Side-chain swaps in a nanobody against O-GlcNAcase BT_4395

The target was the GH84 domain of O-GlcNAcase BT_4395 from Bacteroides thetaiotaomicron: RYRGVVEGFYGTPWSHQARLSQLKFYGKNKMNTYIYGPKDDPYHSAPNWRLPYPDKEAAQLQELVAVANENEVDFVWAIHPGQDIKWNKEDRDLLLAKFEKMYQLGVRSFAVFFDDISGEGTNPQKQAELLNYIDEKFAQVKPDINQLVMCPTEYNKSWSNPNGNYLTTLGDKLNPSIQIMWTGDRVISDITRDGISWINERIKRPAYIWWNFPVSDYVRDHLLLGPVYGNDTTIAKEMSGFVTNPMEHAESSKIAIYSVASYAWNPA

The starting binder was a nanobody (VHH) of 116 residues: QLQLVESGGGLVQAGGSLRLSCTASGSTVKMGWFRQGPGKEREFVAVIIIIIDIIYYVDSVKGRFTISRDNAKNTLYLQMNSLKSEDTAVYYCAAKRRYFSPEVYWGKGTRVTVSS

Co-folded model of the target and the binder:
């Protein structure tokens, strides 16, 4: 199962040197996934998600992918297009071209984030059509691509509309090969058996957990995952993956990430 | 190291049928078929994602080709019906051992020739 870290926070993205250090740290701690999605990277988010990275940033990403591979970490590159995407052929093709550029840099796993947006980009049917197009025309036809992941607009239970059909539309329409991320009952939340059952029924697949780390509590071995997740193999089987979103302070995050890996994922 | 052994290629008349086999030497998470026609680049034909038992086909073969698997033998099949001259190609089996790795294992290919 996928387990690791998502750099998906707001604020100053981690530096290149910090990311290199993180990837080597993940390898030593048997994490197998890193999702690159810092909200303040202009080439991840609107409007410049349409543009290739400049040469310096592209070379840095290429190095990160190489180091991830050396440490048996699957490097997932995420795009965050939803705030200004137009549901037309031009933007669809620009997104695919961006993924092709990332593939040329060595990236073999991809994500599309629709969190924290408003307007037309929130439409679940259109989101599913885009993801299925990417899956069928890009991800499944390239044999070395590993993951295709999406982050939904309604990514926790407290934000889901009980009278709406957003999550069930995704569950019904998204190709089963596509992973759907989920943070739990709230944006920052424990992961419980009842909560997992609730989301899995609606999305018709095991949820890919995005766990937002409460920084003030990370050193207390009850990071809310240990008693619920680490000792209950039934809950682990109900997830397709588990990634921690630590926070902007990369070196401080290593202590919290190490604690999660040692407590929650240690097989002994 | 995963090994893939293909069989079942041959000469067949248009409208005919043929079944390809690919046996893997170990467990896999994903297996599929690709083909390379004369003067063309290798193209995707079909894939099965084993854990979720889901199958994808390229549009040009949908309804004519069927992928199936024998879990006990680690063998993937491609049943090709209503063959057309444009299906003439070398067919390659491909497999992955793990989702989180880019490593892909390839068979040597088996030739299918569809005569009109």
């Amino acid at each position: 199962r996928y387990r690791g870290v998502v750099e998906g926070f707001y604020g100053t993205p981690w530096s290149h040197q910090a990311r290199l250090s993180q990837l080597k740290f993940y390898g030593k701690n048997k994490m197998n996934t890193y999702i690159y999605g810092p909200k303040d990277d202009p080439y991840h988010s609107a409007p410049n998600w349409r543009l290739p990275y400049p040469d310096k940033e592209a070379a840095q990403l290429q190095e990160l992918v190489a180091v991830a591979n050396e440490n048996e970490v699957d490097f997932v590159w995420a795009i965050h297009p939803g705030q200004d995407i137009k549901w037309n052929k031009e933007d669809r093709d620009l997104l695919l071209a961006k993924f092709e550029k990332m593939y040329q840099l060595g990236v073999r796993s991809f994500a599309v984030f629709f969190d924290d947006i408003s307007g037309e980009g929130t439409n679940p049917q259109k989101q599913a059509e885009l993801l299925n197009y990417i899956d069928e025309k890009f991800a499944q036809v390239k044999p070395d691509i590993n993951q295709l992941v999406m982050c939904p607009t309604e990514y926790n239970k407290s934000w889901s509309n009980p009278n709406g059909n957003y999550l069930t539309t995704l569950g019904d329409k998204l190709n089963p090969s596509i992973q759907i991320m989920w943070t739990g009952d709230r944006v920052i939340s424990d992961i419980t058996r009842d909560g997992i059952s609730w989301i899995n029924e609606r999305i018709k697949r095991p949820a890919y957990i995005w766990w937002n780390f409460p920084v003030s509590d990370y050193v207390r071995d009850h990071l809310l995952l240990g008693p619920v997740y680490g000792n209950d193999t039934t809950i682990a089987k109900e997830m397709s993956g588990f990634v921690t979103n630590p926070m902007e302070h990369a070196e401080s995050s290593k202590i919290a990430i190490y604690s999660v890996a040692s407590y929650a994922w240690n097989p002994a | 190291q995963l090994q893939l052994v293909e069989s079942g290629g041959g000469l067949v008349q248009a409208g005919g049928s043929l079944r390809l086999s690919c046996t893997a030497s170990g467990s896999t998470v994903k297996m599929g078929w690709f083909r390379q026609g004369p003067g063309k680049e290798r193209e995707f034909v079909a894939v099965i994602i084993i854990i979720i038992d889901i199958i994808y086909y390229v549009d040009s073969v949908k309804g004519r080709f069927t992928i199936s698997r024998d879990n006990a033998k680690n063998t993937l099949y491609l049943q090709m019906n209503s063959l057309k001259s444009e299906d003439t190609a070398v067919y390659y089996c491909a497999a992955k051992r793990r989702y989180f790795s880019p490593e892909v294992y390839w068979g040597k290919g088996t030739r299918v020739t569809v005569s009109s």

All structures and binding effects here were computed, not measured. Residues are numbered sequentially along each chain, not by an antibody scheme.

The site combined a helical stretch of the target, from Asp135 to Val141, with several loops. At the helix, binder Lys30 hydrogen-bonded to Gln140, binder Tyr56 to Asp135, and binder Asp59 formed a salt bridge with Lys137. Among the target's loops, Pro143 was covered by binder Phe34, Val104 and Trp106, and Pro176 by binder Ile52 and Ile54. Each mutant was made from the best design so far, called the template, and compared with it.

For Y99F, predicted binding to the target was lower. Binder Tyr99 had rested against target Tyr2, with a backbone hydrogen bond to target Asn146. The swap removed only a hydroxyl, yet the mutant could not be placed reliably on the target, and the old contacts did not explain why.

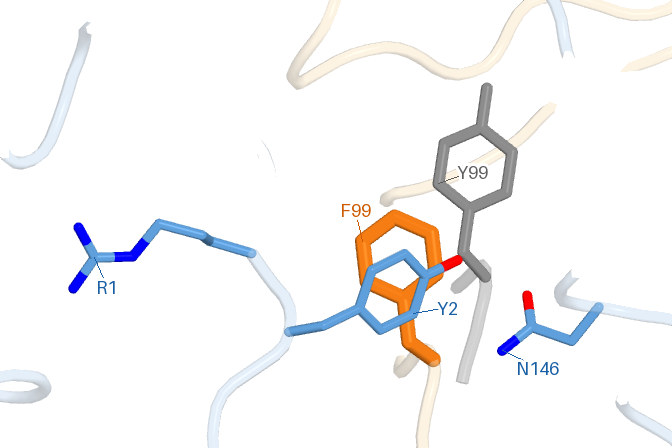
Y99F near target Arg1, Tyr2 and Asn146, with the old side chain in gray, the new one in orange and target residues in blue. Dashes in these pictures mark polar contacts in a single prediction; the text goes by what most predictions agree on, which may be fewer bonds.

The F100Y mutant's affinity was estimated to be lower than the template's. Binder Phe100 had lain against target loop residues Tyr2 and Asn32. An added hydroxyl may have been hard to accommodate there, though the modelled complex was too uncertain to tell.

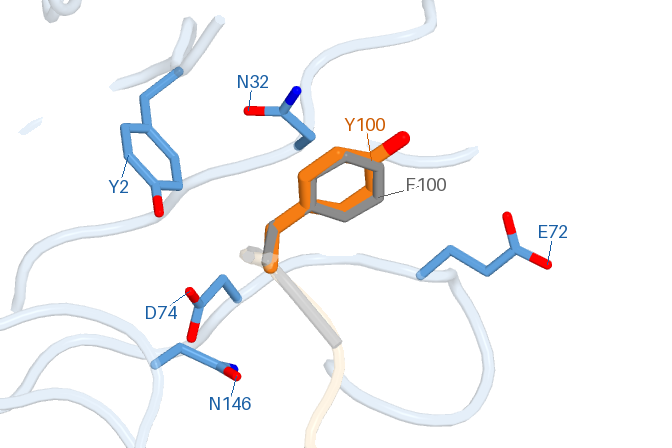
F100Y with target Tyr2, Asn32, Glu72, Asp74 and Asn146.

Bearing the V104F swap, the binder was predicted to bind less strongly. Its Val104 had fitted against target Pro143 and Asp144, where a phenyl ring may have been too bulky. No dependable binding arrangement emerged, and the starting design remained the template.

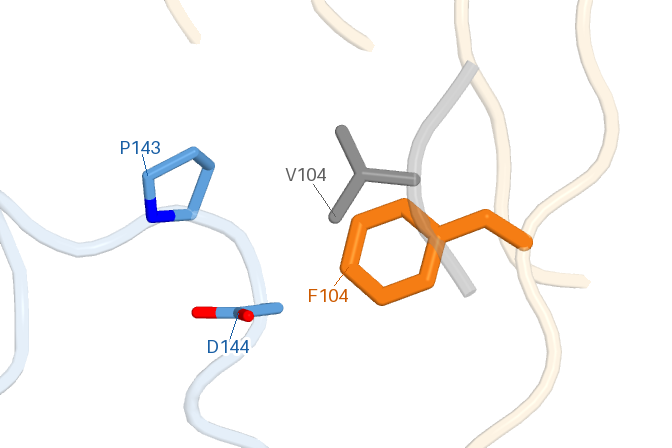
V104F beside target Pro143 and Asp144.

Grafting I51D onto the template greatly improved its predicted grip. Binder Ile51 had made no lasting contact with the target, whereas Asp51 formed a salt bridge with target loop residue Arg1. The gain probably came from turning an idle hydrophobic side chain into a partner for a positive charge. This mutant became the template.

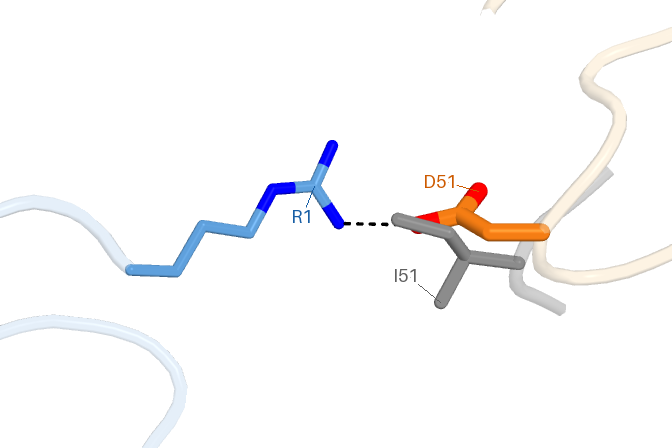
I51D and target Arg1.

For Y56H, computed binding was much lower. Binder Tyr56 had hydrogen-bonded to target Asp135 and Ser177 while lying against Glu136 and Gln140, linking the helix to a loop. His56 touched and hydrogen-bonded to Gln140 alone, suggesting that the shorter ring could not span the gap. Elsewhere, binder Ile54 gained contact with target Ser177, and binder Pro102 lost contact with target Arg108. Tyr56 stayed.

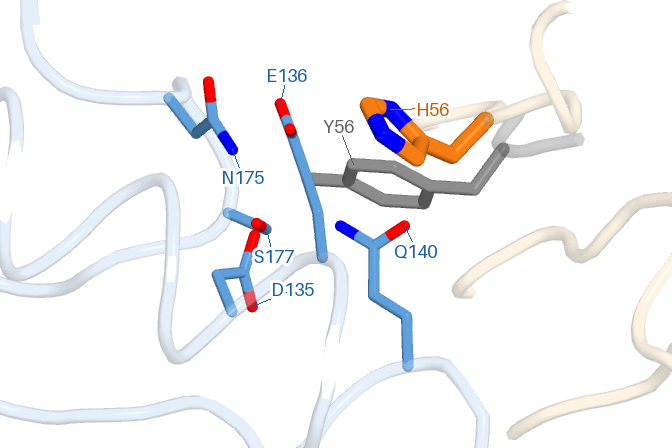
Y56H among target Asp135, Glu136, Gln140, Asn175 and Ser177.

The Y99F mutant, this time made from the Asp51 template, had an estimated affinity higher than that template's. Here binder Tyr99 had leaned on target Arg1, and Phe99 reached both Arg1 and Tyr2. Only Asp51 distinguished this mutant from the earlier Y99F, so its salt bridge may have altered the surroundings to suit a less polar ring. The value of a swap depended on its background, and Phe99 was carried forward.

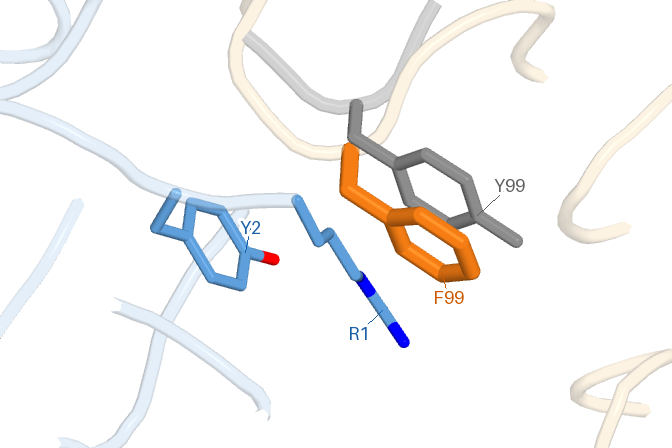
Y99F beside target Arg1 and Tyr2.

With the I54V swap, the binder was expected to bind more strongly. Both side chains sat against target Pro176, so the contacts did not explain the gain. Valine kept the branched, nonpolar character that suits a proline ring, with one carbon fewer. Val54 joined Asp51 and Phe99 in the template.

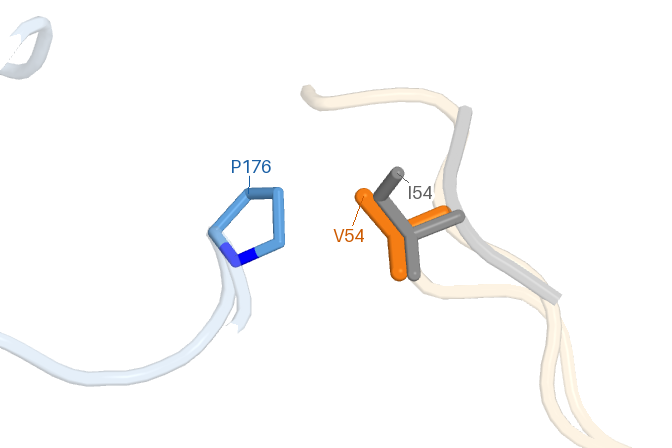
I54V and target Pro176.

Putting I49K into the template sharply loosened its modelled grip. Binder Ile49 had only grazed target Gln140 and Ser177. Lys49 settled against Ser177, but binder Lys30 lost its hydrogen bond to target Gln140, and binder Tyr56 its packing against target Asp135. The long, charged side chain probably disturbed these neighbours, and it was not kept.

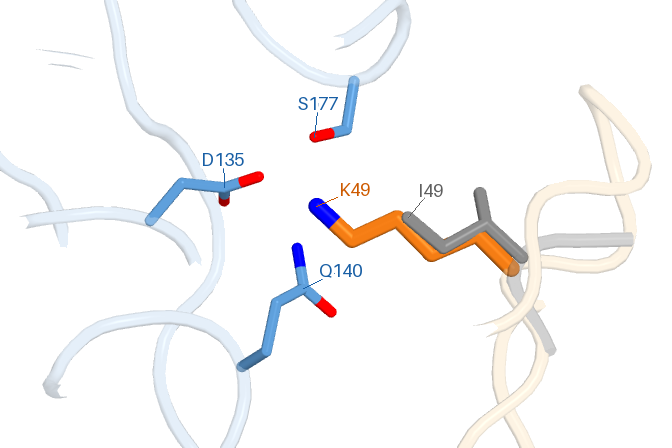
I49K with target Asp135, Gln140 and Ser177.

For K96Y, predicted binding was far lower. Binder Lys96 had hydrogen-bonded to target loop residue Asn146, and the mutant gave no trustworthy model of the complex. A rigid aromatic side chain was presumably a poor substitute for an amine on a flexible arm. Lys96 was retained.

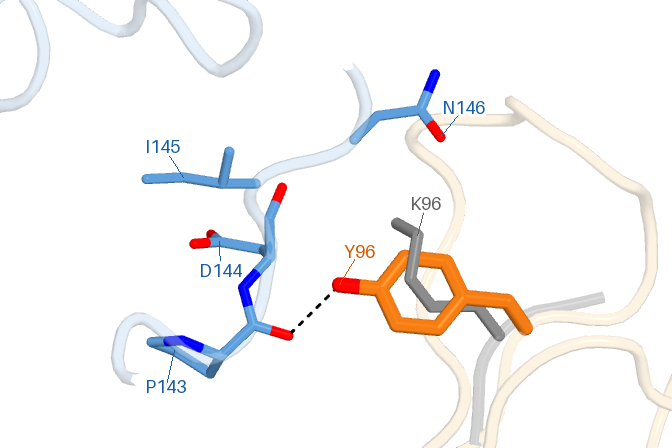
K96Y near target Pro143, Asp144, Ile145 and Asn146.

The F100N mutant's affinity was estimated to be close to the template's. Like Phe100, binder Asn100 lay against target Asn32, and it added a hydrogen bond to the backbone of target Glu72. That bond may have just offset the loss of the ring's nonpolar surface. The template kept Phe100.

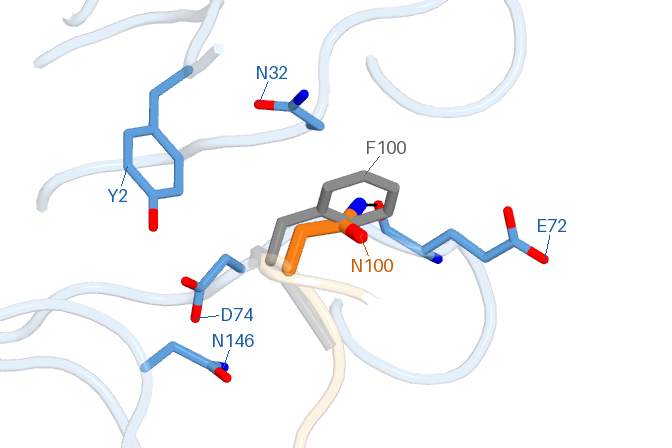
F100N among target Tyr2, Asn32, Glu72, Asp74 and Asn146.

Carrying I49N, the binder was predicted to bind with about the same strength. Asn49 replaced the glancing contacts of isoleucine with a hydrogen bond to target Gln140, while binder Tyr56 traded packing against target Asp135 for packing against Asn175. Polar groups must shed water to pair up, which may be why the new bond brought no clear benefit. Ile49 stayed.

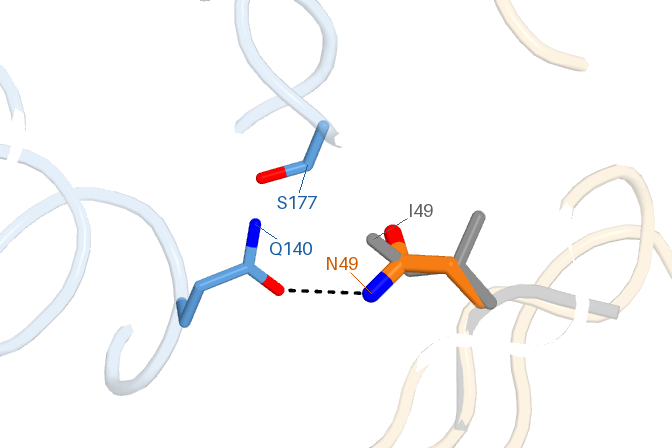
I49N beside target Gln140 and Ser177.

Grafting I52V onto the template greatly weakened its computed grip. Binder Ile52 had nestled against target Pro176 and Ser177, which Val52 hardly reached. The same trimming that was favored at position 54 seemed to leave a gap here, and Ile52 was retained.

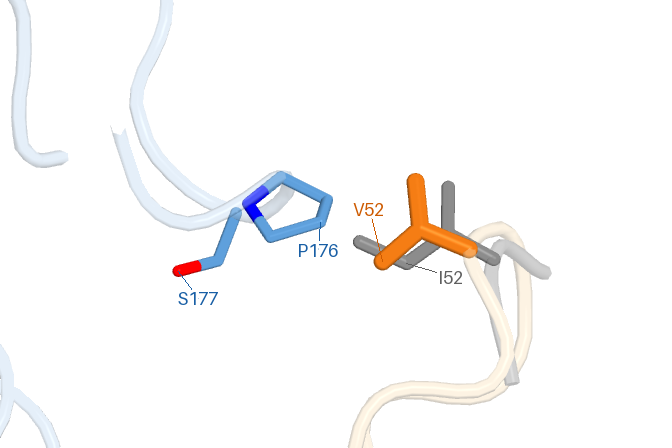
I52V with target Pro176 and Ser177.

For K30T, expected binding was much lower, and the template was unchanged. Binder Lys30 had hydrogen-bonded to Gln140 on the target helix. Threonine was probably too short to do so, although the mutant's position on the target was uncertain. That reading agreed with I49K, where loss of the same bond accompanied a large predicted drop.

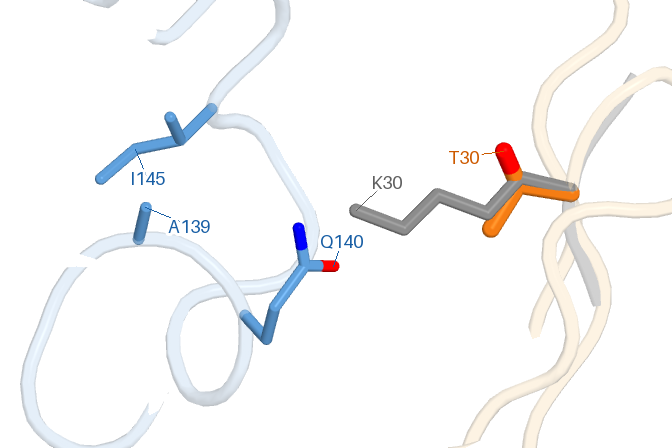
K30T, laid onto the earlier design's pose, with target Ala139, Gln140 and Ile145.

The V47P mutant's affinity was estimated to be far below the template's. Binder Val47 had merely brushed target Gln140, too little contact to account for the drop, and the mutant had no well-defined placement. Proline lacks a backbone amide hydrogen and restricts the chain, so it may have distorted the strand leading to the binder's residues 51 to 56.

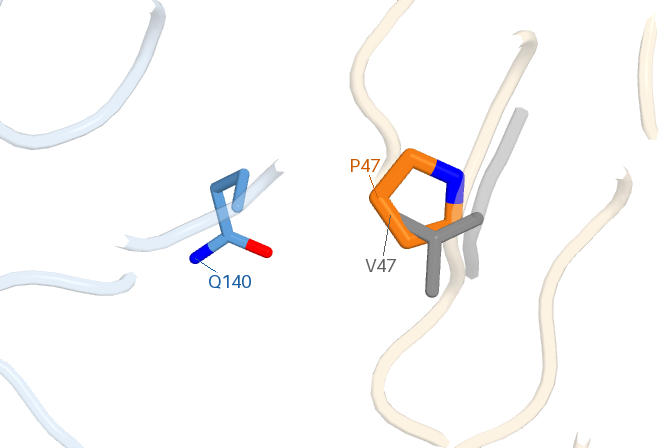
V47P and target Gln140.

The best design overall was I51D/I54V/Y99F, with a confidently modelled interface and predicted binding far stronger than at the start. Its sequence was: QLQLVESGGGLVQAGGSLRLSCTASGSTVKMGWFRQGPGKEREFVAVIIIDIDVIYYVDSVKGRFTISRDNAKNTLYLQMNSLKSEDTAVYYCAAKRRFFSPEVYWGKGTRVTVSS

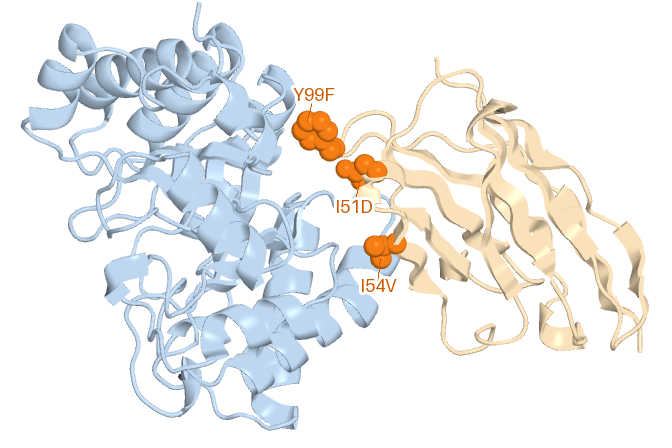
The final complex, with the target in pale blue, the binder in pale orange and side chains that differ from the start as orange spheres.

At the target helix, the predictions favored long polar side chains on the binder: Lys30 for Gln140, and Tyr56 to join Asp135 to the loop at Ser177. At the target loops, they favored binder Lys96 for Asn146, an acid at binder position 51 for Arg1 and, with that acid present, Phe99 against Arg1 and Tyr2. Around the target's prolines they favored branched nonpolar residues of particular sizes, with binder Ile52 and Val54 at Pro176 and Val104 at Pro143.

Other contacts in the final model went untested. Binder Phe34 and Trp106 covered target Pro143, while binder Phe44 and Pro102 met target Val141 and Arg108, respectively. Binder Asp59 and Arg98 formed salt bridges with target Lys137 and Glu72, and binder Ser101 made a backbone hydrogen bond to target Asn146.

Binder positions 49 and 100 each tolerated asparagine without a clear gain. The predictions argued against shortening binder residues 30, 52 or 56, placing aromatic rings at 96 or 104, and introducing lysine at 49, proline at 47 or tyrosine at 100, though V104F and F100Y were tried only on the starting design.